The target is a YbaB/EbfC family nucleoid-associated protein from Asanoa.

Target sequence: MTVPDPFALAEAVRGLAADPTALQDHLGTVVSGVAAESFTGSALSGGVVATVDGLGALRGIEITETARRRTDNLTLGDAITEAVAAAERTARTTLVSRAAAVALNHRYGAVLTEEQLRRFIPE

Starting binder: DDDDDAEDLAAYLALAMLFLNLFAHEMREQGFSEEEVEEFEKELSNDPDFKRFLIQFYIVYRRERRRRRQ

Here is the predicted structure of the unmutated complex.
């Protein structure tokens, strides 16, 4: 399988949903794995970088010295919010993409490489 | 626990929307029209098996979140 067919994906989702134990086990593996990963988002052209885990829990915020010195507090606060939202969006997109990949693998027996899985994630 | 319920509902809706967006994105990449994408999203949103998949995804997500809050 070179490109996910949305109709094949829908069939894979239906098939996995018909097996409640497999559904829970496979999704549990995906969620647990992504929960252990870190995802970043940025604002102010890299002056603010937020890091979250795969479930959206904030791990850290880094602010460059230049951004700290040259940015007023209101703008900096907005940038932090933007960076965190971007990191959370990446984490959620990753969860969804991997859940889709697991359903395809379950239905069709295809093993997607880590590179193929990244095709489901926006840059 | 009302705050937890509201946060959980928001997380579920965000996951559901992103999953539907994944389907829409793939359809657009393959050249389907916006009308075809909208019809597919509507059909999928009403599909009992898709709903079951999303509910289970949310349950597992919530369970893992609770585990990691310790």
């Amino acid at each position: 399988m070179t490109v996910p067919d949305p109709f094949a994906l829908a069939e894979a989702v239906r098939g996995l949903a018909a097996d409640p134990t497999a559904l829970q086990d496979h999704l549990g593996t995906v969620v647990s794995g992504v929960a252990a990963e870190s995802f970043t988002g940025s604002a102010l052209s890299g002056g603010v970088v937020a890091t979250v885990d795969g479930l959206g829990a904030l791990r850290g915020i880094e602010i460059t010295e230049t951004a700290r010195r040259r940015t007023d507090n209101l703008t900096l606060g907005d940038a932090i919010t933007e960076a965190v939202a971007a990191a959370e969006r990446t984490a959620r997109t990753t969860l969804v993409s991997r859940a889709a990949a697991v359903a395809l693998n379950h239905r069709y027996g295809a093993v997607l490489t880590e590179e193929q899985l990244r095709r489901f994630i926006p840059e | 626990d009302d705050d937890d319920d509201a946060e959980d509902l928001a997380a579920y809706l965000a996951l559901a929307m992103l999953f539907l967006n994944l389907f829409a994105h793939e359809m657009r990449e393959q050249g389907f029209s916006e009308e075809e994408v909208e019809e597919f999203e509507k059909e999928l949103s009403n599909d009992p098996d898709f709903k079951r998949f999303l509910i289970q995804f949310y349950i597992v997500y919530r369970r893992e979140r609770r585990r990691r809050r310790q």

All structures and binding outcomes here are computed predictions, not measurements.

## Candidate 1

Problem: Binder D47 forms a salt bridge with target R14, and binder Y61 touches target L55 and L95, hydrogen-bonding to the L55 backbone. Do D47L and Y61L make the binder less effective?

Solution: Yes, far less effective by prediction, and the starting design remains the running best. No reliable complex emerges. Leucine can supply neither polar interaction, so either loss may matter.

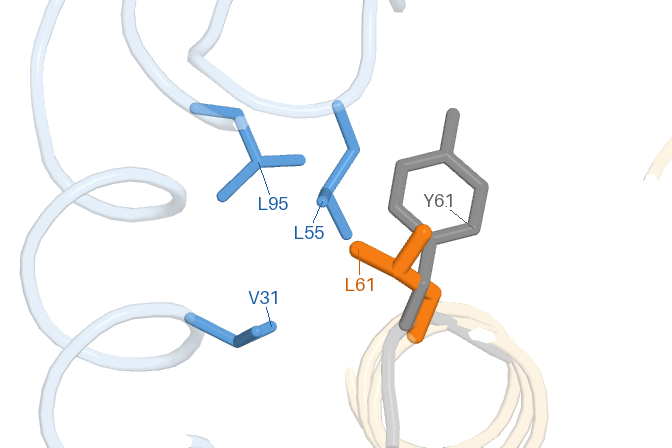
Y61L near target V31, L55 and L95, with the old side chain gray, the new one orange and target residues blue. These views use one predicted model apiece and draw its polar contacts as dashes; the text follows the consensus of the predictions, so the two can differ.

## Candidate 2

Problem: Binder F57 lies against target L27, V31, L95, V96 and A99, and binder E64 against target V31, S32, A35 and L55. With F57R and E64H, would you expect stronger or weaker binding?

Solution: Much weaker in the prediction, so both are dropped. The binder's placement becomes uncertain. A charged arginine among hydrophobic residues is the likelier cause, though histidine may contribute.

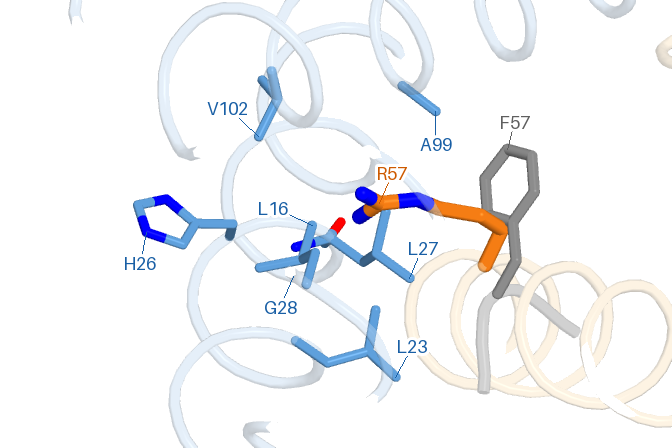
F57R laid onto the earlier pose, near target L23, L27 and A99.

## Candidate 3

Problem: Binder E7 has no consistent contact, and binder Q30 touches target P6. Could E7Y and Q30R weaken the interaction?

Solution: Unlikely; they are predicted to strengthen it, and this becomes the running best. Y7 hydrogen-bonds to target E88, while R30 meets target D5 and P6 and bonds to the V3 backbone. These additions at both ends of the first helix seem to outweigh a lost hydrogen bond from binder R68.

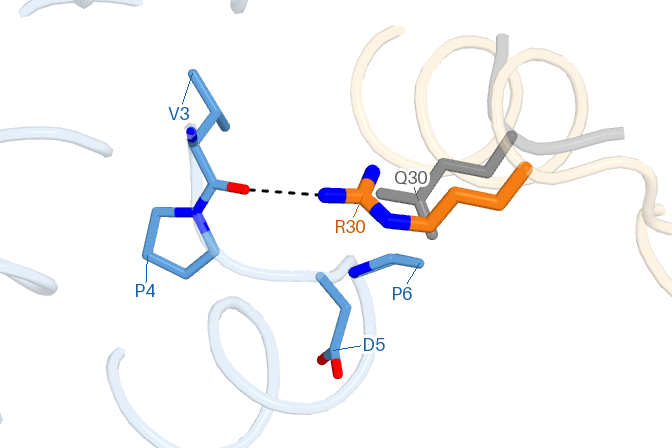
Q30R beside target V3, P4, D5 and P6.

## Candidate 4

Problem: Binder L22 touches target L9 and F120, and binder R30 holds target V3, D5 and P6. Do L22V and R30F make the binder less effective?

Solution: Yes, predicted binding falls sharply, and neither is kept. No dependable arrangement is found. Valine may be too short for its hydrophobic partners, and phenylalanine cannot replace arginine's hydrogen bond.

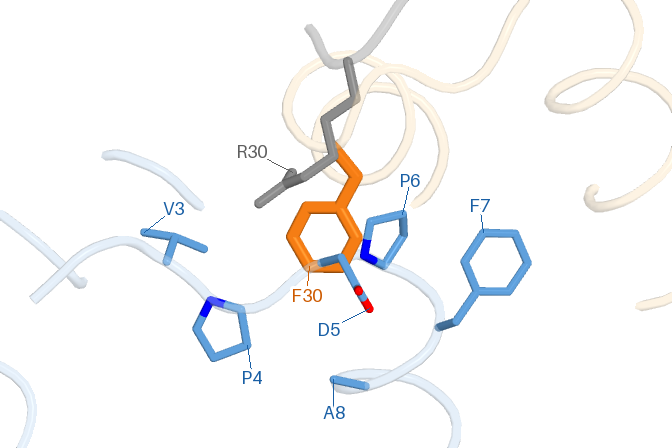
R30F laid onto the earlier pose, near target V3, D5 and P6.

## Candidate 5

Problem: Binder E26 touches target P6, while binder E29 has no regular partner. Would E26T and E29A give a stronger or weaker binder?

Solution: Stronger, as modelled, making this the running best. T26 touches target P4, P6 and F120, and both A29 and binder H25 reach target F120. Small, uncharged side chains probably suit this nonpolar patch better than glutamates.

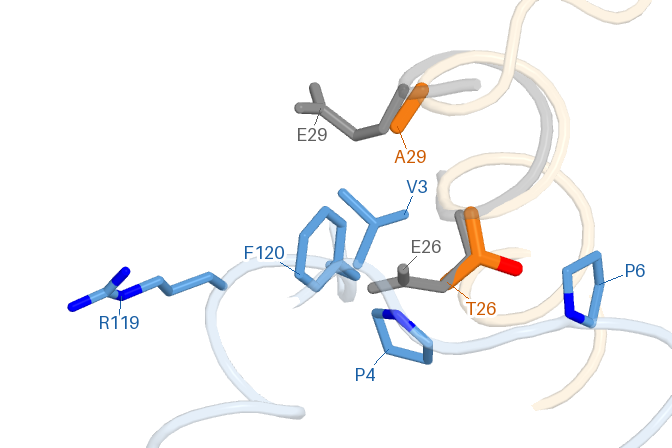
E26T and E29A near target P4, P6 and F120.

## Candidate 6

Problem: Binder H25 rests against target F120 and P122, and binder Q56 against target L23 and L27. Could H25V and Q56L weaken the interaction?

Solution: Yes, they are predicted to weaken it and are set aside. V25 keeps both partners, but L56 loses target L27. That loss, or the removal of polar groups, may be responsible.

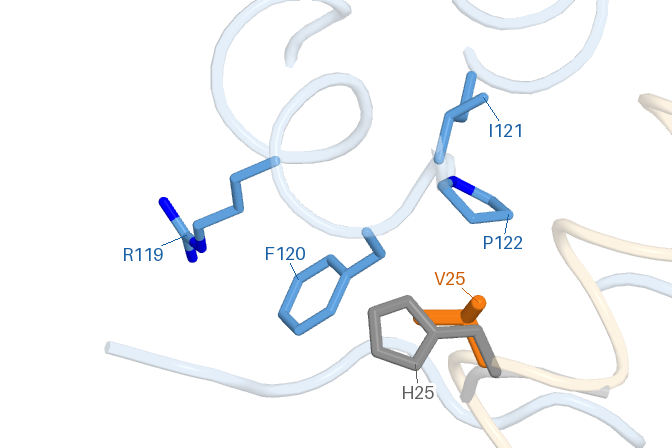
H25V beside target F120 and P122.

## Candidate 7

Problem: Binder A11 grazes target R92, and binder M27 touches target P6. Do A11G and M27E make the binder less effective?

Solution: Yes, far less in the model, so both are discarded. G11 loses contact, E27 stays against target P6, and binder Y7 loses hydrogen bonds to target E88 and R92. Glycine may loosen the helix, and glutamate probably suits the proline ring poorly.

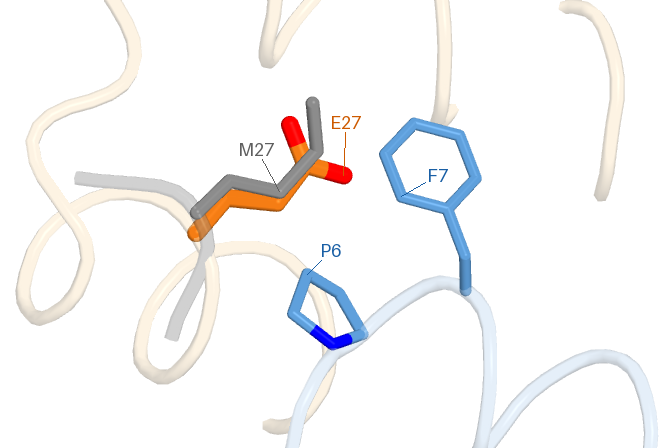
M27E beside target P6 and F7.

## Candidate 8

Problem: Binder N21 touches target P122, and binder F23 covers target P6, L9 and A10. Would N21D and F23R give a stronger or weaker binder?

Solution: A much weaker one, by prediction; the running best stands. D21 keeps its contact. R23 bonds to the target's P6 backbone but leaves L9 and A10, likely a poor trade for hydrophobic packing, although the charge on D21 may also hurt.

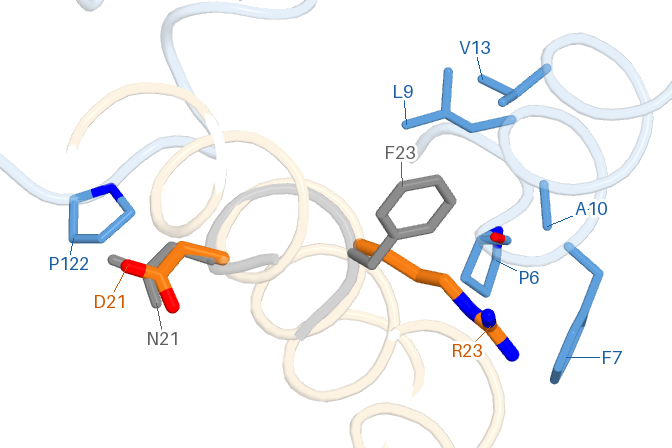
F23R and N21D with target P6, L9, A10 and P122.

## Candidate 9

Problem: Binder F23 still covers target P6, L9 and A10, and binder D47 pairs with target R14. Could F23D and D47A weaken the interaction?

Solution: Yes, the predicted weakening is large, and neither is retained. The complex cannot be modelled with confidence. Charging position 23 and removing the salt bridge are both plausible causes, and neither is tested alone.

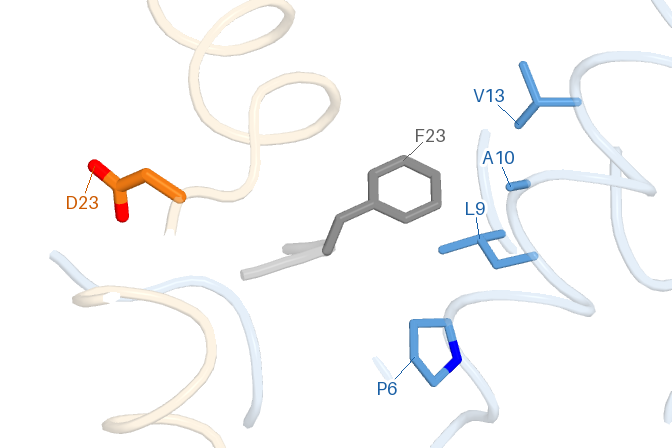
F23D laid onto the earlier pose, near target P6, L9, A10 and V13.

## Candidate 10

Problem: Binder Y7 hydrogen-bonds to target E88 and R92, and binder Q56 touches target L23 and L27. Do Y7L and Q56L make the binder less effective?

Solution: Yes, computed binding is far poorer, and both are dropped. L7 has no lasting contact, and L56 again loses target L27. The decline exceeds that of candidate 6, which shares Q56L, hinting that the tyrosine matters.

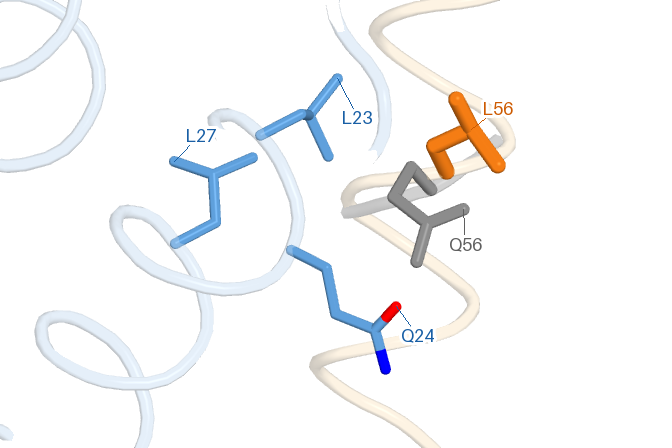
Q56L near target L23, Q24 and L27.

## Candidate 11

Problem: Binder A11 only brushes target R92, and binder V60 touches target L27 and V31. Would A11V and V60I give a stronger or weaker binder?

Solution: Stronger in the prediction, and this becomes the running best. V11 settles against target R92, and I60 adds target Q24. Binder Y7 now lies against target G56 and E88, trading its earlier hydrogen bonds for one to the E88 backbone. Slightly larger hydrophobic side chains probably fill spare room.

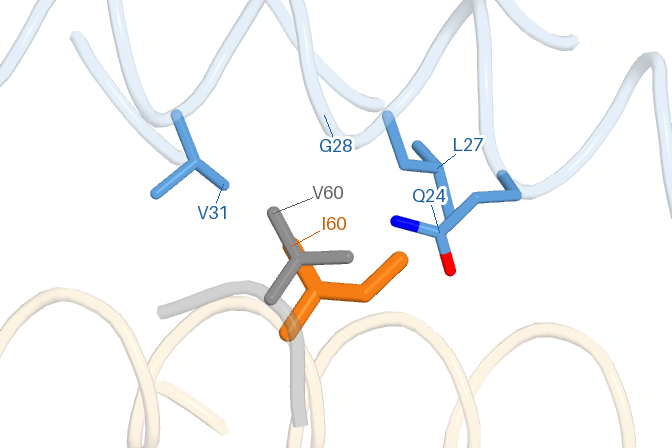
V60I among target Q24, L27, G28 and V31.

## Candidate 12

Problem: Binder N21 hydrogen-bonds to the backbone of target F120, and binder Y61 touches target L55 and L95. Could N21Q and Y61H weaken the interaction?

Solution: Unlikely; predicted binding stays similar, and the running best is unchanged. Q21 touches target F120 without the hydrogen bond, and H61 keeps only target L95. New contacts from binder L18 and L22 may compensate.

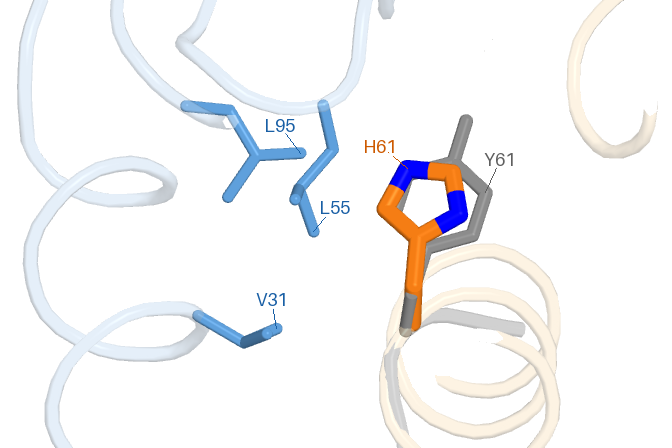
Y61H near target V31, L55 and L95.

## Candidate 13

Problem: Binder A14 touches target R92 and V96, while binder E38 has no steady partner. Do A14S and E38R make the binder less effective?

Solution: Yes, less effective as modelled, so neither is kept. S14 leaves target V96 and scarcely reaches R92, while R38 finds no partner. Serine's polarity may suit this spot poorly, though the charge reversal could act indirectly.

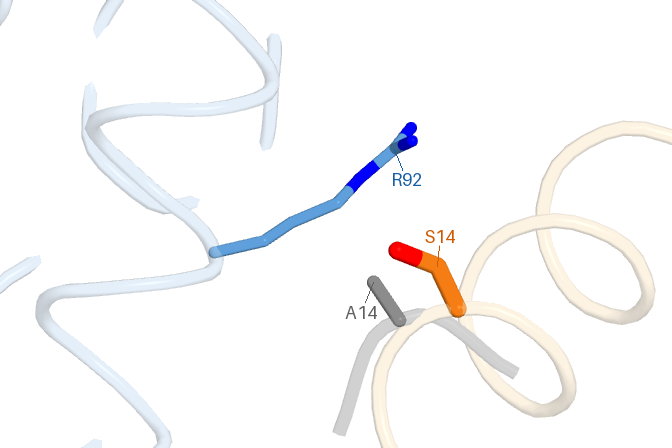
A14S beside target R92, with the old binder laid onto the new pose.

## Candidate 14

Problem: Binder Y61 touches target L55 and L95, and binder E64 touches target V31 and L55. Would Y61H and E64A give a stronger or weaker binder?

Solution: Neither; predicted binding is comparable, and the running best stays. H61 retains target L95, while A64 only skims its former partners. Neither tyrosine nor glutamate seems essential here.

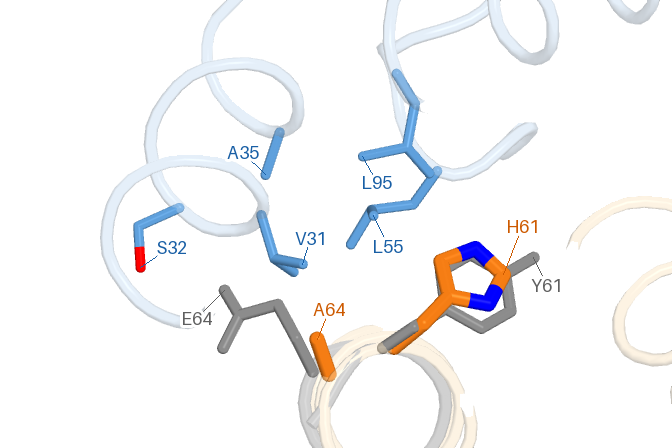
Y61H and E64A near target V31, L55 and L95.

## Candidate 15

Problem: Binder N21 and H25 both touch target F120, with N21 bonding to its backbone. Could N21Q and H25N weaken the interaction?

Solution: Unlikely; it is predicted to stay similar, and the pair is not adopted. Q21 shifts to target P122, while N25 takes over the hydrogen bond to target F120, which may explain the even result.

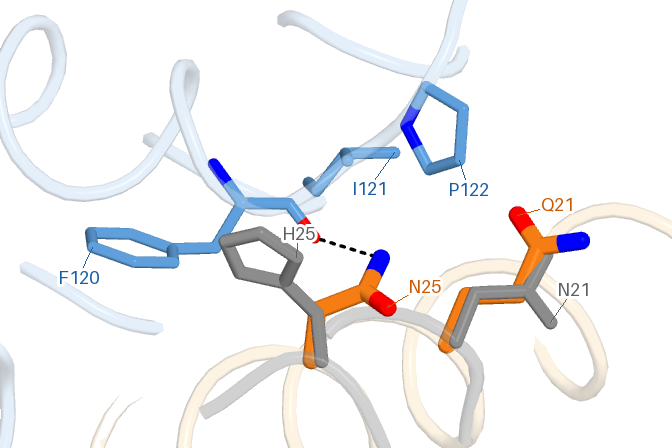
N21Q and H25N near target F120, I121 and P122, with the old binder laid onto the new pose.

## Candidate 16

Problem: Binder L22 touches target L9, L112, L117 and F120, and binder F53 touches target V13, L16, L23, L27 and A103. Do L22F and F53Y make the binder less effective?

Solution: No; it is about equally effective by prediction, so the running best holds. Both keep their partners, F22 adds target L104, and Y53 bonds to the target's A99 backbone. The contacts do not explain why these additions bring no gain.

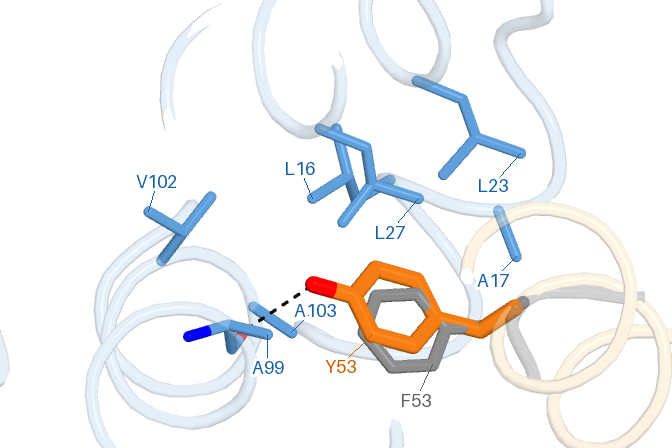
F53Y among target L16, L23, L27, A99 and A103.

## Candidate 17

Problem: Binder A29 touches target V3, and binder F40 touches target F7. Would A29W and F40V give a stronger or weaker binder?

Solution: Weaker, as computed, and both are discarded. W29 adds target F120, but V40 loses target F7, and binder Y7 slips off target G56 and E88. The lost aromatic pairing may outweigh the gain, or tryptophan may be too bulky.

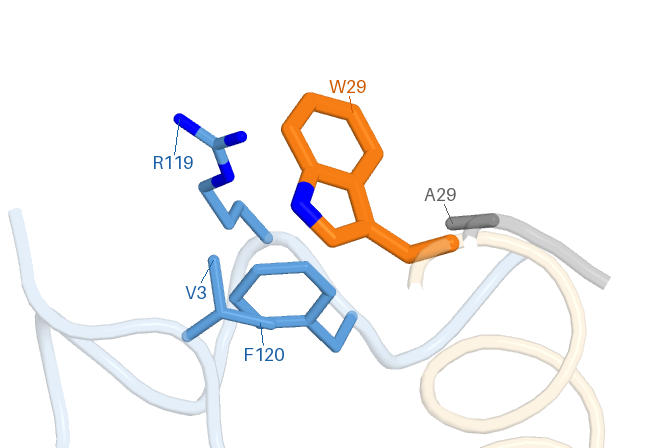
A29W near target V3 and F120, with the old binder laid onto the new pose.

## Candidate 18

Problem: Binder D3 has no consistent contact, while binder L18 sits among target V96, A100, L117 and I121. Could D3A and L18Q weaken the interaction?

Solution: Yes, greatly in the prediction, and neither is kept. A3 still has no partner. Q18 hydrogen-bonds to target T93 but loses A100 and L117, so a polar group in this hydrophobic site is the likelier cause.

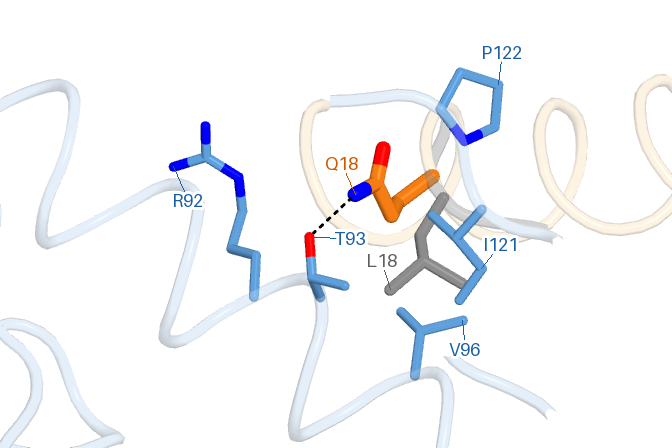
L18Q near target T93, V96 and I121, with the old binder laid onto the new pose.

## The design and its target

Candidate 11 is the best overall, carrying E7Y, A11V, E26T, E29A, Q30R and V60I. Its interface is modelled with confidence, and it is predicted to bind far better than the starting design.

Final binder: DDDDDAYDLAVYLALAMLFLNLFAHTMRARGFSEEEVEEFEKELSNDPDFKRFLIQFYIIYRRERRRRRQ

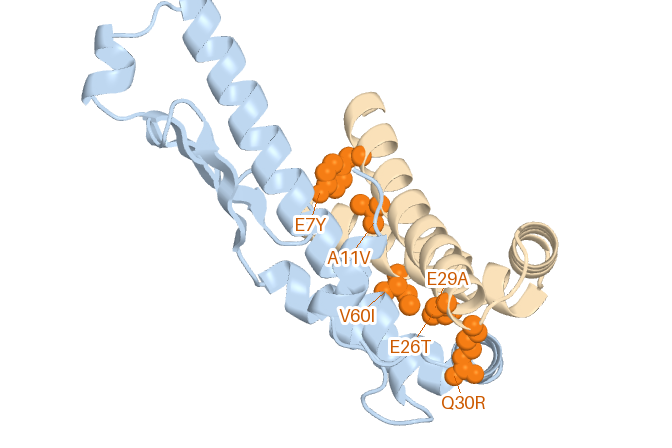
The final complex, with the target pale blue, the binder pale orange and side chains that differ from the start as orange spheres.

The predictions favor a hydrophobic core, although paired substitutions leave individual credit uncertain. On the binder's first helix, L18, F19, L22 and F23 cover target L9, V13, V96, A100, L117 and F120. On its third, F53, F57 and I60 meet the surface around target L27. Phenylalanine at binder position 22 and tyrosine at 53 appear acceptable together.

Around that core, the predictions favor binder Y7 near target E88, nonpolar V11 and A14 against target R92, and small, uncharged T26 and A29 near the target's N-terminus. They also favor binder R30 for backbone hydrogen bonds there, aromatic F40 against target F7, and acidic D47 opposite target R14. Binder positions 21 and 25 accept some neutral polar alternatives, 61 accepts histidine, and 64 accepts alanine.

The predictions argue against charged or polar replacements at binder positions 18, 23, 27 and 57, smaller side chains at 11, 22 and 40, and leucine at 7 or 56. A new hydrogen bond seems a poor exchange for lost hydrophobic packing.